# A helical minibinder against an anti-sigma factor antagonist

The starting design was a 75-residue, three-helix minibinder that laid its first two helices against an anti-sigma factor antagonist from Actinomycetota. All structures and binding effects described here were computed, not measured.

Target sequence: MEIEVEEKEGYHVVAPVGELDVYTIPLFRKVVLKLEGERARDLILDLTRVTFIDSSGLGSLIETYQKVKAVDGELAYVIDNPRVLKILSLVNLDKVFRVFSNLGQALQDVGVTGGYVDEEFFSDLT

Starting binder: PMSESELKRKLLKLIIQANKLIQKAKDKGAPKEEIEDFKKALDEVIKEDDPDDEILQEFIDFVEELIEKIEDLLN

Binder helix 1 set Leu12 against a hydrophobic patch formed by the target's Ile62, Val91, Leu93, Phe121 and Leu125, with Lys8, Arg9 and Asn19 making hydrogen bonds on either side. Helix 2 ran past the target's Val22, Tyr23, Asp54 and Ser55 toward Ile87 and Leu90. Each round mutated the current lead, the best design up to that point, and was judged against it.

## Around the hydrophobic patch

Round 1 introduced Ile46Leu in helix 2, and predicted binding was stronger. The isoleucine had packed against the target's Asp54, Ser55, Ile87 and Leu90; the leucine kept all but Leu90. Since no contact was added, the gain may reflect shape or leucine's greater preference for helices. This variant became the current lead.

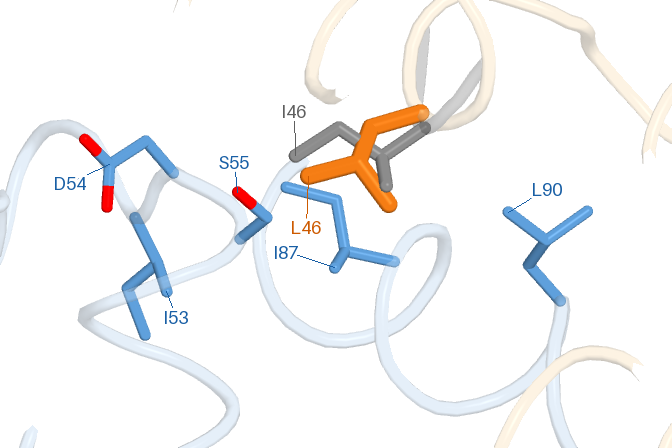
Ile46Leu near target Asp54, Ser55, Ile87 and Leu90, with the old side chain gray, the new one orange and target residues blue. Only one of the repeated predictions is pictured each time, with dashes for its possible hydrogen bonds; the text goes by what most predictions agree on, which may be fewer bonds.

Round 2 combined Lys8Ala and Ile15Val in helix 1 with Leu46Lys. Predicted binding was far weaker, and the variant was dropped. It could not be placed reliably on the target, so only the old contacts offer clues. Binder Lys8 had hydrogen-bonded to the backbone of target Ser89 and lain against Leu90, Val91 and Asn92, which alanine is too short to reproduce. Lysine at 46 would bring a charge up against the target's nonpolar Ile87, while binder Ile15 had only grazed Ser55 and Val91. The blame could not be divided.

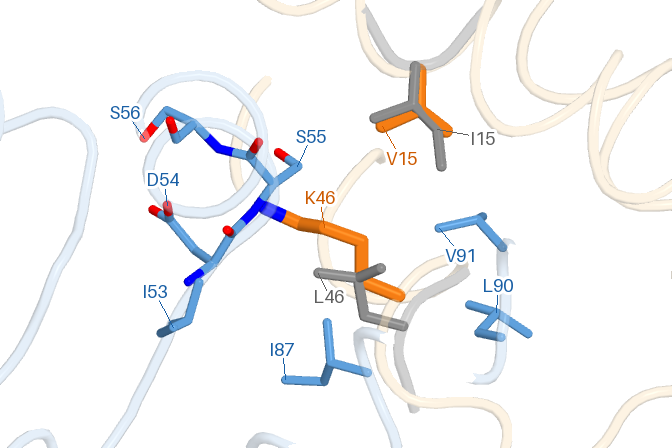
Leu46Lys and Ile15Val overlaid on the earlier design's pose, near target Ser55, Ile87, Leu90 and Val91.

In round 3, Ser5Asp, Ile15Leu and Glu36Leu together left predicted binding about the same. Near the start of helix 1, Asp5 turned a faint contact with target Asn92 into a hydrogen bond and added a salt bridge to Lys95. Binder Leu15 rested on target Ser55, while Leu36, in helix 2, still touched target Tyr23 but lost the glutamate's hydrogen bond to it. The effects may have been small or may have cancelled, and none of the mutations was kept.

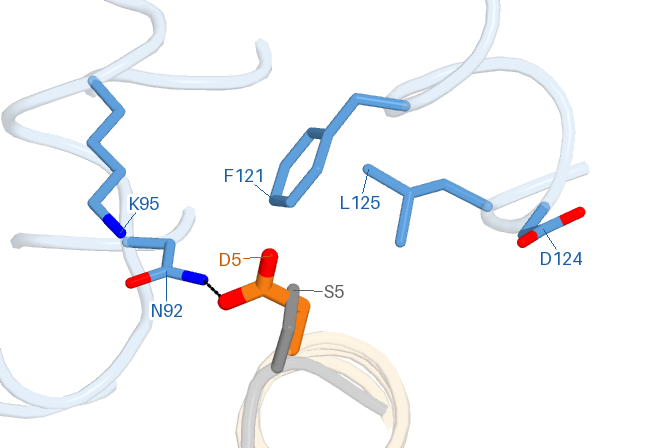
Ser5Asp with nearby target residues, including Asn92 and Lys95.

Arg9Leu, in round 4, also made little difference to predicted binding. In the current lead the arginine's only steady contact was packing against target Phe121, and leucine did the same. A purely nonpolar side chain apparently offered nothing extra, and Arg9 stayed.

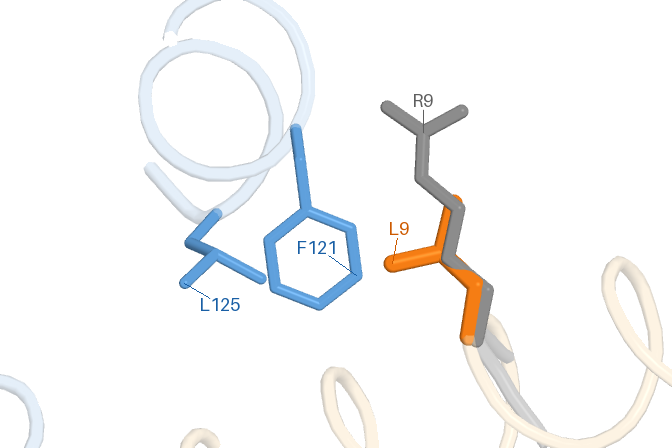
Arg9Leu beside target Phe121 and Leu125.

Round 5 paired Leu12Tyr with Ile15Ala, and predicted binding became much weaker, with no dependable binding mode. Binder Leu12 had nestled against target Val91 and Leu93, where a larger ring with a polar hydroxyl might not fit. Alanine may also have removed the light support that Ile15 gave near target Ser55 and Val91. Both this round and round 2 shortened position 15, so that change could not be dismissed. The pair was discarded.

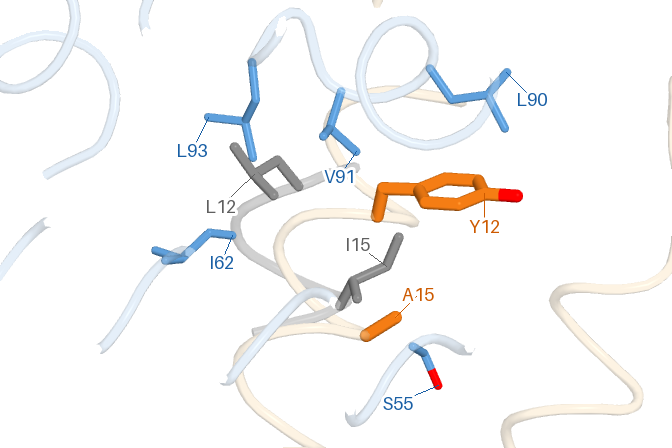
Leu12Tyr and Ile15Ala among target Ser55, Ile62, Leu90, Val91 and Leu93.

## The polar edges of the interface

Round 6 brought Gln23Glu in helix 1 and Lys39Arg and Lys47Asp in helix 2, giving stronger predicted binding. The contacts did not explain why. Binder positions 23 and 47 had no steady partner before or after. Arg39 retained the lysine's packing on target Val22 but lost its salt bridge to Asp54, and binder Asp43 stopped packing against that same aspartate. All three mutations were carried forward, with none singled out as the cause.

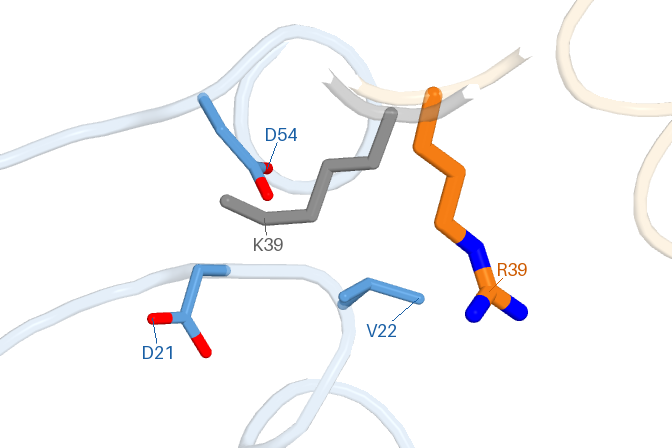
Lys39Arg near target Asp21, Val22 and Asp54.

With Arg9His in round 7, predicted binding was stronger. In this lead, the arginine had hydrogen-bonded to the backbone of target Glu120 and Phe121, packed on Phe121 and formed a salt bridge with Asp124. Histidine packed against both Phe121 and Asp124 and hydrogen-bonded to the latter, although binder Glu36 lost its bond to target Tyr23 elsewhere. A compact polar ring may suit this mixed aromatic and acidic spot better than flexible arginine or nonpolar leucine. His9 was retained.

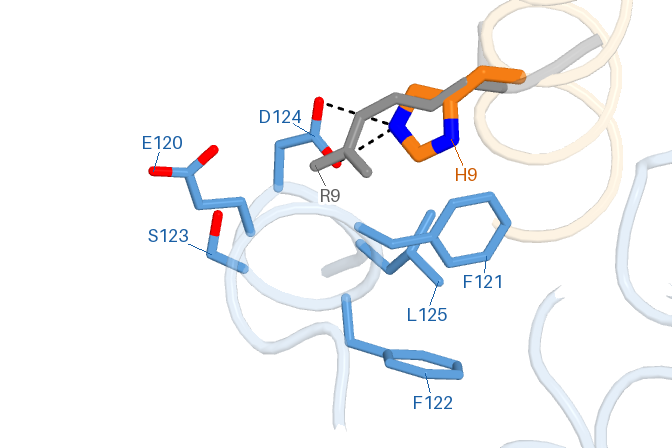
Arg9His alongside the target segment from Glu120 to Leu125.

Round 8 made Ile16Leu in helix 1 and Asp43Asn in helix 2, and the pair strengthened predicted binding. Leu16 covered target Ile62 and Leu125 just as the isoleucine had. Asn43 preserved hydrogen bonds to the side chain and backbone of target Ser55 while removing a negative charge that had pressed against target Asp54. Binder His9 also gained a bond to the backbone of target Phe121. Relief of charge repulsion was a plausible cause, but neither mutation was tested alone. Both entered the current lead.

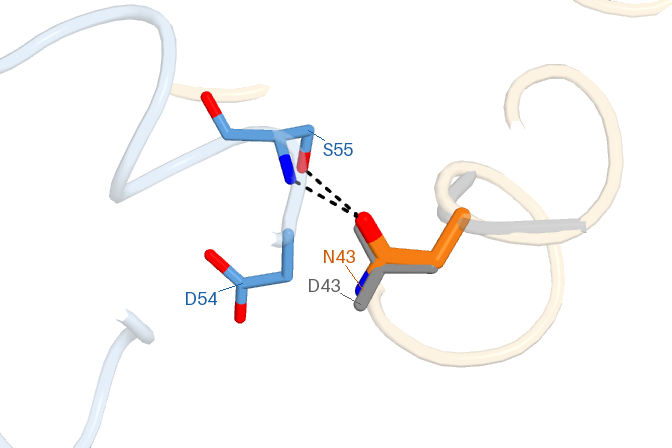
Asp43Asn next to target Asp54 and Ser55.

Predicted binding was stronger after round 9, which joined Asn19Ala in helix 1 with Lys32Arg in helix 2. Alanine gave up the asparagine's hydrogen bonds to target Ser55 but still packed there, and Arg32 reached target Tyr23, with which the lysine had made no steady contact.

Other contacts shifted too. Binder Glu23 met target Val22 and formed a salt bridge with Arg29, and binder Lys13 met target Leu125. Meanwhile, the binder's Ser5, Leu11 and Asn43 lost contacts with target Asn92, Leu90 and the Ser55 backbone, respectively. The smaller side chain may have let the helices settle differently, though the two mutations could not be separated. Both were kept.

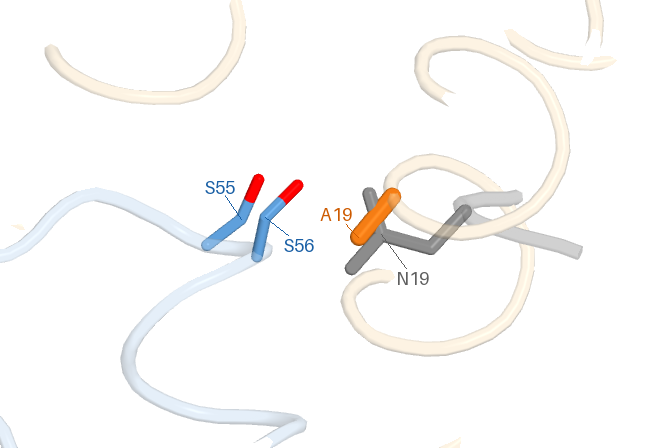
Asn19Ala facing target Ser55 and Ser56.

## The acidic loops and the periphery

Round 10 tested the reversal Arg39Lys, which weakened predicted binding. By then the binder's arginine bridged target Asp21 and Asp54 and lay against Val22 and Tyr23. Lysine held only Asp21 and Val22. Binder Ile35 picked up contact with target Tyr23, but Glu36 lost the hydrogen bond it had regained there. Arginine's broad guanidinium group probably spanned the two carboxylates better than a single amine could, and it remained in place.

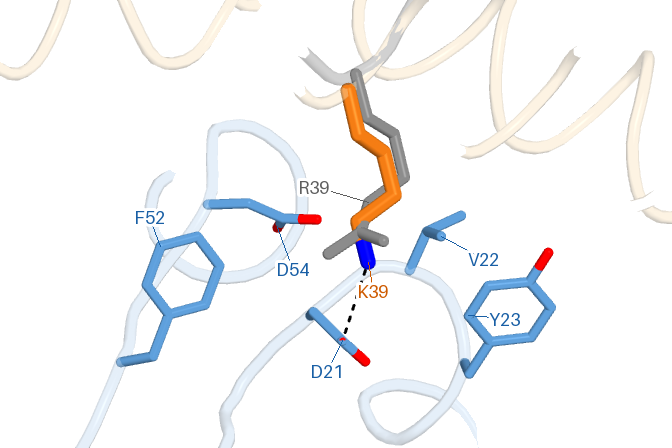
Arg39Lys among target Asp21, Val22, Tyr23, Phe52 and Asp54.

Glu64Lys, in round 11, left predicted binding essentially unchanged. Neither side chain at this helix 3 position engaged the target, consistent with a charge reversal having little effect. Binder Leu11 regained contact with target Leu90, but the mutation was not adopted.

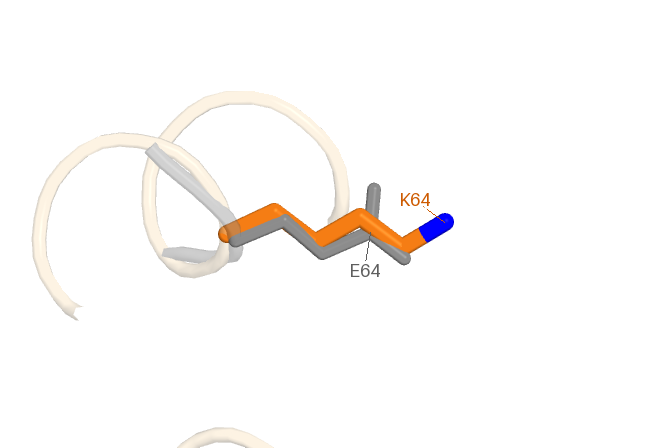
Glu64Lys, with no target residue close enough to be drawn.

Round 12 grouped Ser5Asp, Lys28Arg and Val45Ile, with no appreciable change in predicted binding. Asp5 again bonded to target Asn92 and Lys95. Position 28, in helix 1, stayed clear of the target, and position 45, in helix 2, only brushed target Leu90 with either side chain. The current lead stood.

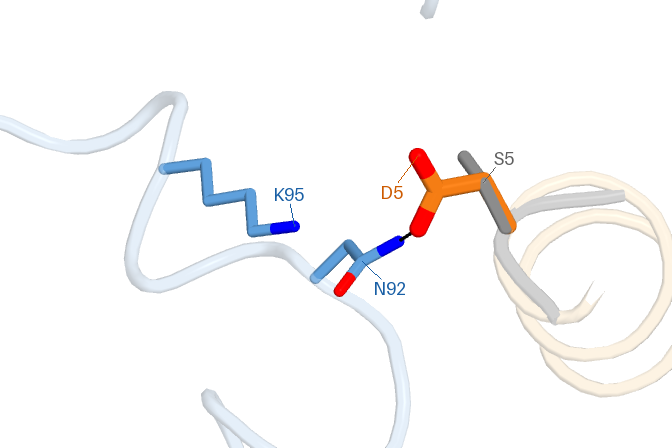
Ser5Asp near target Asn92 and Lys95.

For Arg39Tyr in round 13, predicted binding was far weaker. Tyrosine packed on target Val22 and Ser56 and hydrogen-bonded to Ser56, but gave up both salt bridges and the contact with Tyr23. Binder Glu23 also slipped off target Val22, and contacts regained by binder Ser5, Leu11 and Asn43 did not compensate. Taken with the lysine result, this suggested that the site rewarded a positive charge, especially one reaching both aspartates. Arg39 was kept.

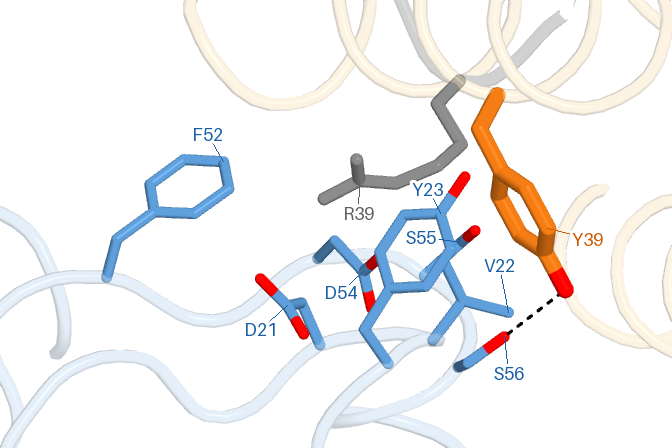
Arg39Tyr near target Asp21, Val22, Tyr23, Asp54 and Ser56.

Round 14 tried Ser5Asp alone, and predicted binding held about level. The hydrogen bond to target Asn92 and the salt bridge to Lys95 reappeared, and binder Leu11 touched target Leu90. Polar pairs at the edge of an interface compete with water, which may explain why these added so little. Ser5 stayed.

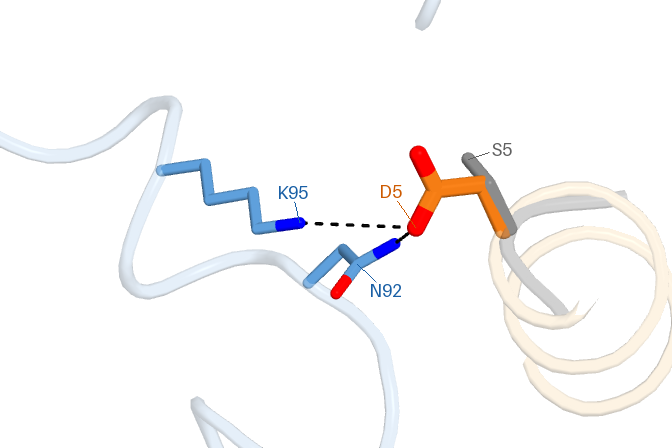
The single mutation Ser5Asp beside target Asn92 and Lys95.

Gln17Lys followed in round 15 and gave similar predicted binding. This helix 1 position had no steady target contact with either residue. Elsewhere, binder Asn43 gained packing on target Asp54, while binder Lys13 lost it on target Leu125. The mutation was set aside.

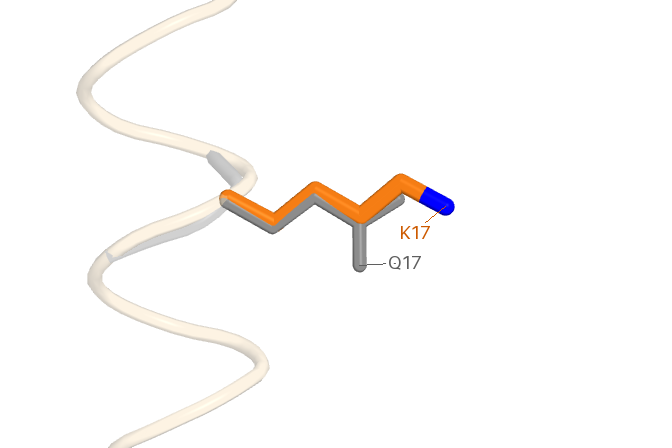
Gln17Lys, with no target residue within drawing range.

In round 16, Ser5Asp, Ile22Val and Glu36Asp made no real difference to predicted binding. Asp5 found its usual partners, target Asn92 and Lys95. Shortening binder Ile22, in helix 1, removed a marginal contact with target Val22, while Asp36 kept the hydrogen bond to target Tyr23 and also packed against it. None was carried forward.

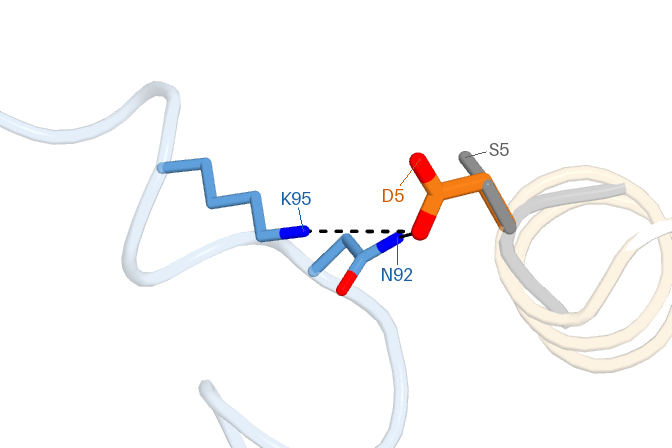
Ser5Asp shown with target Asn92 and Lys95.

## The complex as a whole

The best design was the lead from round 9, carrying Arg9His, Ile16Leu, Asn19Ala, Gln23Glu, Lys32Arg, Lys39Arg, Asp43Asn, Ile46Leu and Lys47Asp. Its predicted binding was far stronger than that of the starting design, and its interface was modelled with confidence. In that model, binder Asp47 formed a salt bridge with target Arg83, and binder Lys13 formed one with target Asp124.

Final binder: PMSESELKHKLLKLILQAAKLIEKAKDKGAPREEIEDFRKALNEVLDEDDPDDEILQEFIDFVEELIEKIEDLLN

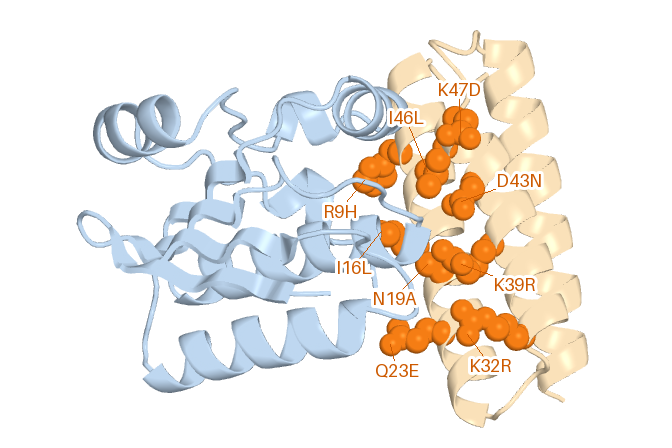
The final complex, with the target pale blue, the binder pale orange and side chains that differ from the start as orange spheres.

## What the target wants

The predictions favored aliphatic side chains over the target's hydrophobic surface: binder Leu12 and Leu16 on the patch around Ile62 and Leu125, and Leu46 against Ile87. Beside them, binder Lys8 reached the backbone of target Ser89, and histidine at 9 suited target Phe121 and Asp124.

On the polar side, the clearest preference was arginine at binder position 39, between target Asp21 and Asp54. Small Ala19 and neutral Asn43 near target Ser55, Arg32 on target Tyr23, and Glu23 and Asp47 opposite target arginines also belonged to the favored design, although each arrived with other mutations.

The predictions argued against lysine or tyrosine at 39. Less certainly, because the mutations came in groups, they argued against a bulky polar ring at 12, a charge at 46, an acid at 43, and shorter side chains at 8 or 15. An added salt bridge at position 5 and substitutions facing away from the target brought no evident predicted gain.